Nanobody substitutions against a DUF4242 domain

The target is a DUF4242 domain-containing protein from a Gemmatimonadales bacterium: MADVILERSFDPPLTDELLTELTHRFSPCLDRNGVRWIRSHLSKDRRRLICHFQAPDAGALRSALRQARIEHERVWSSRILEP

The starting nanobody, numbered sequentially along its chain, is: EVQLQASGGGFVQPGGSLRLSCAASGSTDLMNAVGWFRQAPGKEREFVSAIITRRRITSYYADSVKGRFTISRDNSKNTVYLQMNSLRAEDTATYYCAPYDGRGRLSTYDYWGQGTQVTVSS

A model of the two together, with the target as the first chain:
């Protein structure tokens, strides 16, 4: 399993309505590709989002995003650095 | 395979109106968030309007079309409409609809169809 990051930008800012819709659309695609959503950080102005997943690889996350019709161009593999 | 299809384009005089349609040919889950984009020759695709209809209806418009365009969804049909009033020459473009994911422009991922041509000319 790998730690994979998704970066998103929103203009207009991300609303709760859109977040709910994207979550409903994305959840079955995550399950199908063996991807676990760990956490996300949404900026205070709701324009920037960084999401952390555990997945077989970055390709699995990109496949889940594509199946959910969500942007998948800003996806990269990472490693965790602890203080 | 194309899952959302835009139609209803045509030729119209400045100041005229057209109504575009975006129809699903498969699963209706993608219709709960639909965006319209347009592209004129030699320009990048730009966001026009979007609608989200799962719980509350929320509509978004690019500044260039606010007050002239209205996006809606037919409650009894799997169709999203874009009503375009007070059309101008600068509205001339190919119009596309796609599942909306919050982007301000349609990226280079999967092509959703050929779009529908709108031409505003004297």

All structures and binding effects here are computed predictions, not experimental measurements.

With D101Y+S107D, both in CDR3, the binder is predicted to bind far more loosely, and the starting design remains the running best. Binder D101 originally forms a salt bridge with target R8, packs against target I70, and hydrogen-bonds to target R8 and E71 through backbone atoms. Tyrosine cannot supply that charge, while the new binder D107 may be repelled by nearby target E73. The variant has no reliable pose, so both explanations are inferences.

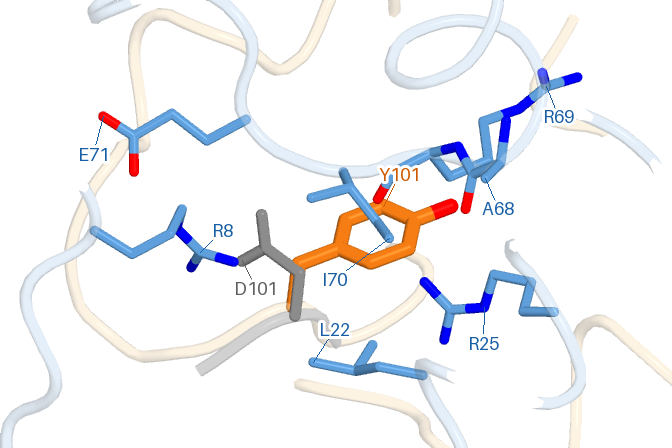
D101Y, overlaid on the earlier pose with target R8, I70 and E71, shows the old side chain in gray, the new in orange and the target in blue. Throughout, dashed lines are the polar contacts of just the one model drawn; the text goes by what most predictions agree on, which may be fewer bonds.

Introduced into this binder, N32Q+D101G is a large predicted setback and is dropped. Binder G101 keeps the backbone hydrogen bond to target R8 but loses the salt bridge and the contacts with target I70 and E71. In CDR1, Q32 only grazes target E21, where asparagine packed. New packing elsewhere apparently cannot compensate.

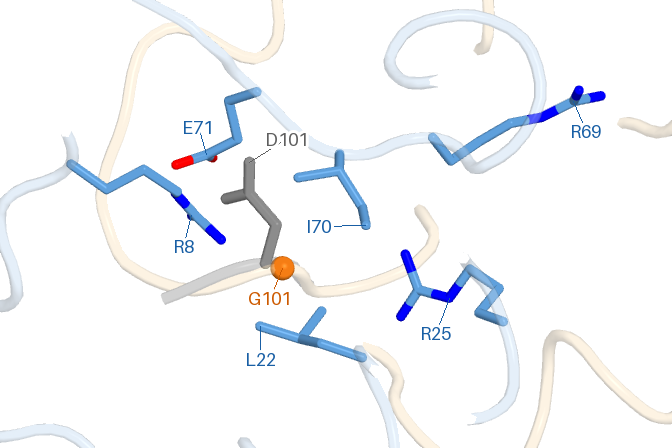
D101G is shown with target R8, I70 and E71.

In the A33P+Y100F+D110Q variant, predicted recognition is much poorer than in the running best, which stands. Binder F100 preserves the tyrosine's packing on target L18 and its backbone hydrogen bond to target R25. Binder P33 gains packing on target E21, and position 110 makes no lasting contact either way. The contacts do not explain this loss.

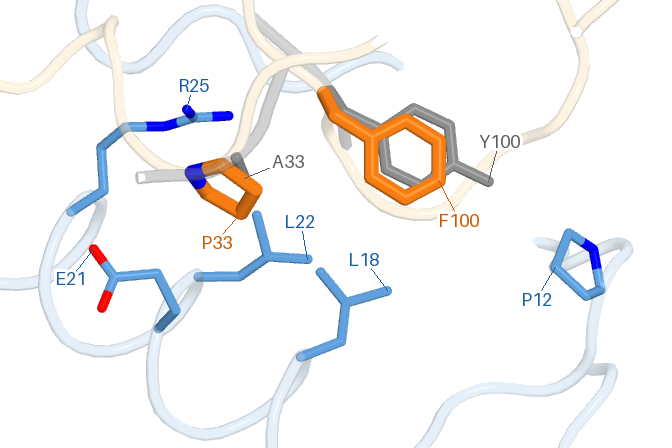
Y100F and A33P are shown with target L18, E21 and R25.

Swap in L30D+D101Y+G102Q+R103N and the binder is modelled as far weaker, with no dependable pose, so the set is discarded. It removes the packing of binder L30 on target R25 and R69, that of binder R103 on target E71, and the aspartate at 101. Binder G102 lies close to target residues 8 to 11 and L18, where a side chain may not fit.

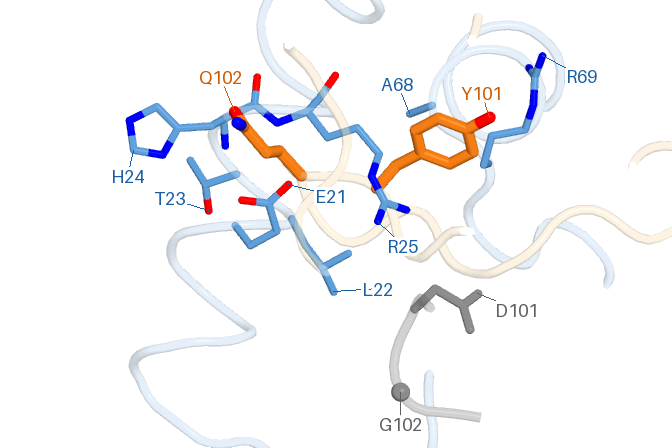
D101Y and G102Q are overlaid on the earlier pose with target L22, R25 and R69.

For N32T+T108L+Y109I, predicted binding is much lower, and the starting design stays. Binder N32 packs on target E21, whereas T108 and Y109 only brush the target loop around E73. More hydrophobic side chains may suit that polar patch poorly, but without a reliable pose the cause is unclear.

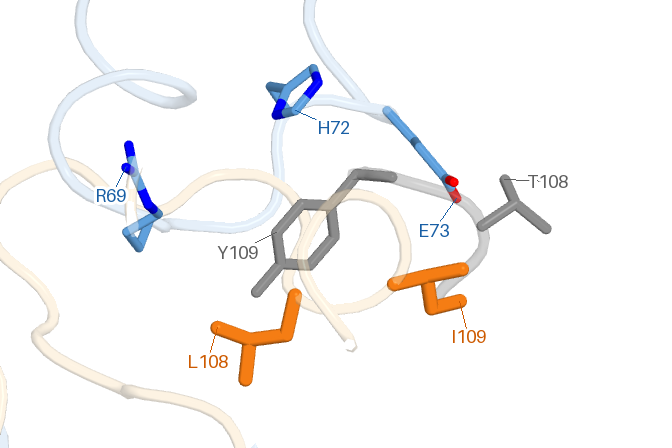
T108L and Y109I are overlaid on the earlier pose with target H72 and E73.

The G104T+Y109Q variant shows improved predicted binding and becomes the running best. Binder T104 packs on target D11, which glycine hardly reached, while Q109 stays at the fringe of target E73. Binder A33 replaces N32 in packing on target E21, and binder D101 gains contact with target L22. Threonine plausibly adds surface and steadies CDR3, though the two substitutions are not tested separately.

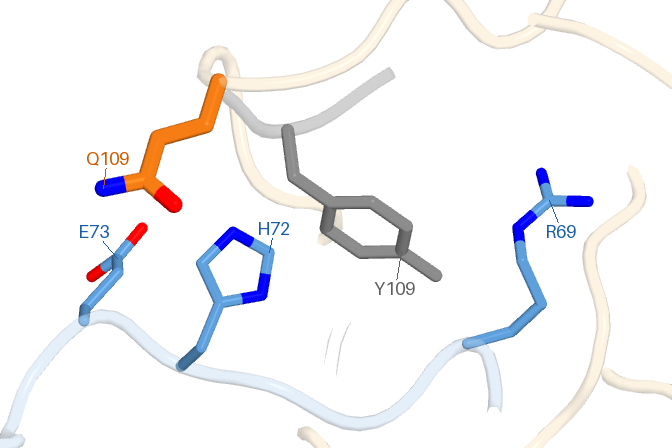
Y109Q is shown with target H72 and E73.

With R56G+Y100F+G102Y+D110R, the binder is expected to bind far more loosely, and none of these is kept. No trustworthy pose emerges. Glycine removes the salt bridge from binder R56, in CDR2, to target E17, and a tyrosine at binder position 102 may crowd the surface around target L18.

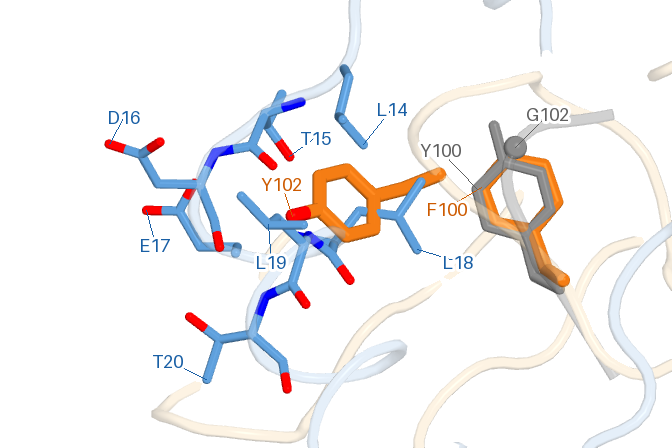
G102Y and Y100F are overlaid on the earlier pose with target T15, E17 and L18.

Introducing T58H+P99Q+S107F is a major predicted setback, leaving the running best unchanged and giving no reliable pose. Binder P99 packs on target R69 and may help shape CDR3. Binder S107 now hydrogen-bonds to target E73, which the phenylalanine side chain cannot do. Binder T58 makes only a glancing contact with target E17.

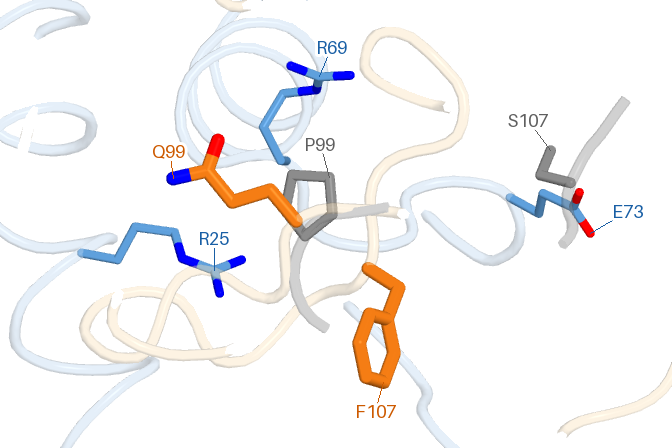
S107F and P99Q are overlaid on the earlier pose with target R69 and E73.

In the N32Q+R54S+G102L+R103K variant, modelled recognition is far poorer than in the running best, so it is set aside. Binder R54 forms a salt bridge with target E21 and both hydrogen-bonds to and packs on target H24. Serine has neither the reach nor the charge for this role, and leucine adds bulk at binder position 102. With no convincing pose, the blame cannot be divided.

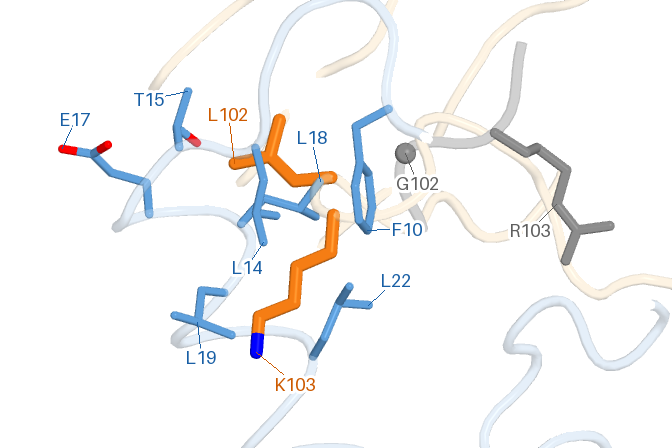
R103K and G102L are overlaid on the earlier pose with target F10, L18 and L22.

Swap in R54S+Y100E+G102E and the binder ends up much weaker in prediction, again without a dependable pose, and the running best holds. Besides losing its salt bridge to target E21, the binder trades the aromatic ring against target L18 for a carboxylate. Acids on both sides of binder D101 would probably be costly to bury.

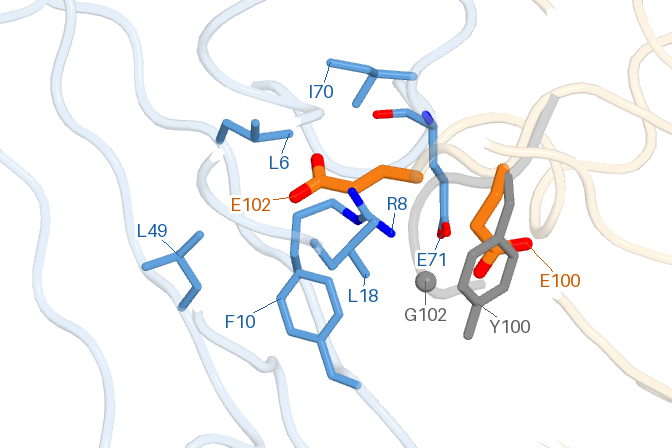
G102E and Y100E are overlaid on the earlier pose with target R8, F10 and L18.

For L30E+N32R+Y100F, computed binding is lower, and the variant is dropped. Binder E30 loses the leucine's packing on target R25 and R69 and makes no stable contact despite their opposite charge. This suggests that the arginines serve here as a packing surface. Binder R32 packs on target E21 and F100 keeps the tyrosine's contacts, but framework Y60 loses its hold on target T15.

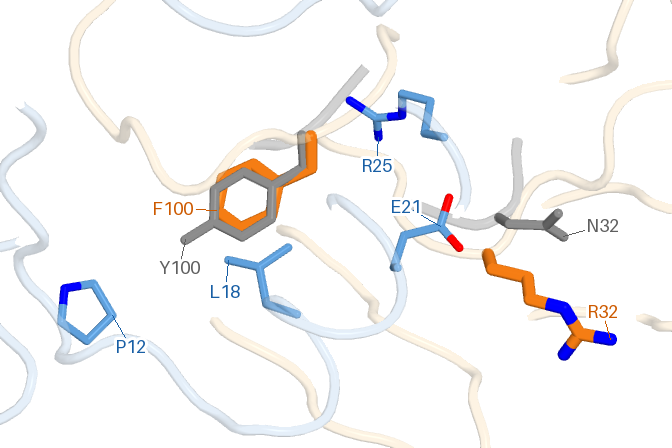
Y100F and N32R are shown with target L18, E21 and R25.

The A33Q+R103G+R105Q variant shows improved predicted binding and becomes the running best. Binder Q33 retains the packing on target E21 and adds hydrogen bonds to target E21 and R25. An amide both donates and accepts, which suits these oppositely charged helix residues. Binder Q105 takes over the packing on target E71 from R103, and binder E1 gains a salt bridge with target R69. Together these seem to outweigh losses that include hydrogen bonds to target H24 and E73.

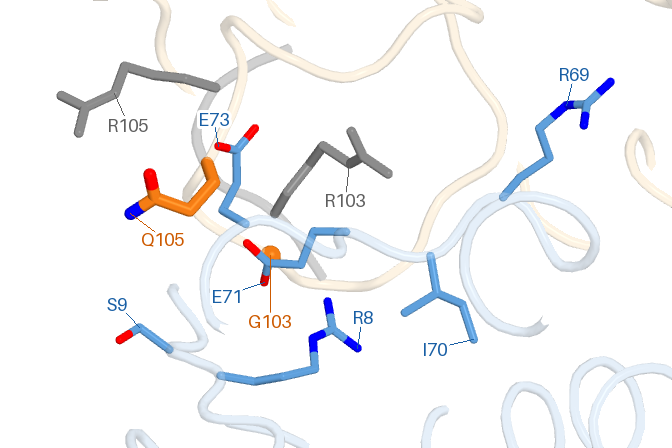
R103G and R105Q are shown with target R8, E71 and E73.

With R54K+D101E+G102K+Y111E, the binder is predicted to bind far more loosely, so the running best stays. No reliable pose is found. The first two substitutions conserve charge but alter the geometry available for salt bridges to target E21 and R8. The others fill the tight space at binder position 102 and remove binder Y111, which now packs on target R69 and hydrogen-bonds to its backbone.

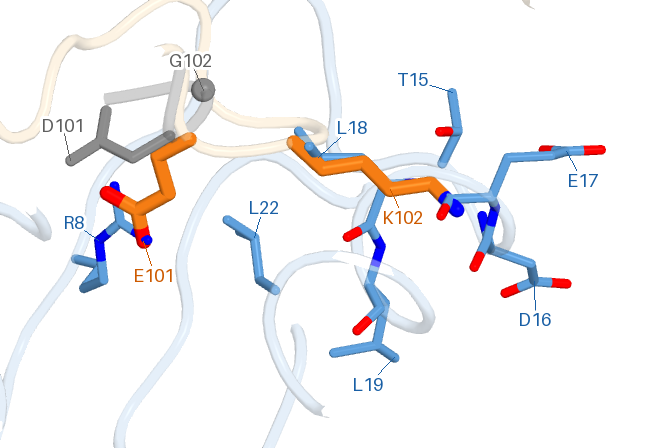
D101E and G102K are overlaid on the earlier pose with target R8, L18 and L22.

Introduced together, D101F+T104R+Y111M are a large predicted setback and are not retained. Phenylalanine cannot form the salt bridge to target R8, and methionine lacks the ring that lay against target R69. Binder T104 now packs on target F10 and D11 and pairs its backbone with target S9. Arginine might disturb that fit, but there is no dependable pose to check.

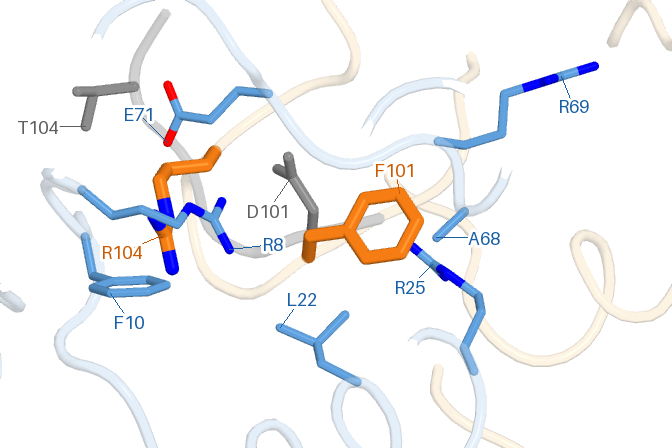
D101F and T104R are overlaid on the earlier pose with target R8, F10 and E71.

In the L30V+T104A+T108L variant, predicted recognition is poorer than in the running best, which is kept. Binder V30 still packs on target R69, but A104 loses the contacts with target S9, F10 and D11. Binder L108 exchanges the threonine's hydrogen bond and packing with target E73 for packing on target R69 and I70. The binder's E1 salt bridge and its Q33 hydrogen bond to target E21 also disappear, suggesting a wider shift in fit.

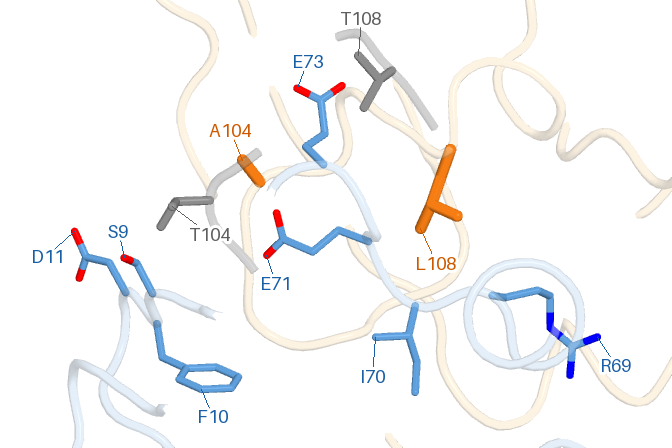
T104A and T108L are shown with target S9, D11, I70 and E73.

Swap in I57T+T58A+L106Y+T108K and the binder ends up stronger in prediction, making this the running best. Neither new CDR2 residue makes lasting contact, and binder Y106 only skims target E71. Binder K108 keeps the packing on target E73 but loses the hydrogen bond, while binder Q109 gains packing on target E71. Lysine may complement this acidic loop, though no salt bridge appears and the contacts explain the gain only partly.

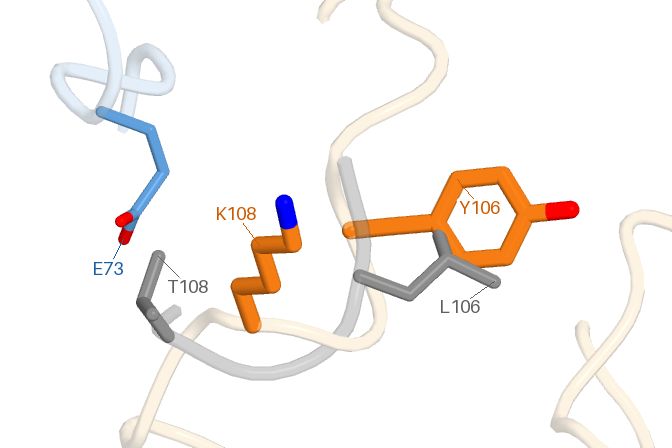
T108K and L106Y are shown with target E73.

This last variant is the best overall, with a confidently modelled interface and far better predicted binding than the start: EVQLQASGGGFVQPGGSLRLSCAASGSTDLMNQVGWFRQAPGKEREFVSAIITRRRTASYYADSVKGRFTISRDNSKNTVYLQMNSLRAEDTATYYCAPYDGGTQYSKQDYWGQGTQVTVSS

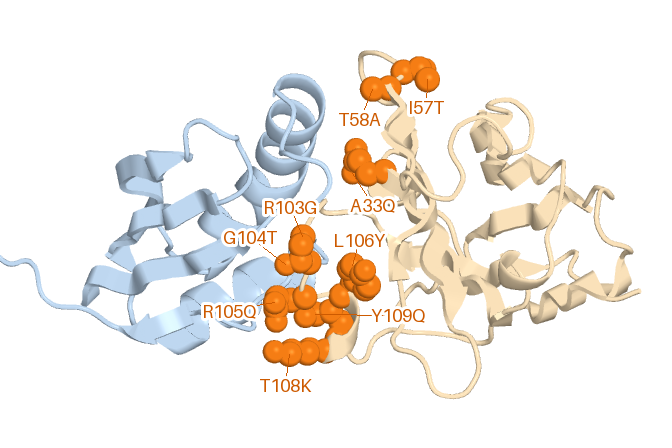
The final complex is shown with the target in pale blue, the binder in pale orange and side chains that differ from the start as orange spheres.

The predictions favor a binder that holds the target helix and its neighboring loops together. Along the helix, they favor binder Q33 bridging target E21 and R25, R54 pairing with target E21, and I52 and Y100 covering target L18. Hydrophobic binder L30 and P99 rest on target R69, while framework F47 and Y60 cover target P12. In CDR3, they favor aspartate at 101 for target R8, glycine at 102, threonine at 104 against target S9 to D11, and polar Q105, K108 and Q109 facing target E71 and E73.

The predictions disfavor variants that replace binder D101 or R54, add a side chain at 102, or put an acid at 30. Because every variant combines substitutions, these preferences are inferred from recurring patterns and contacts, and none isolates a single residue's effect.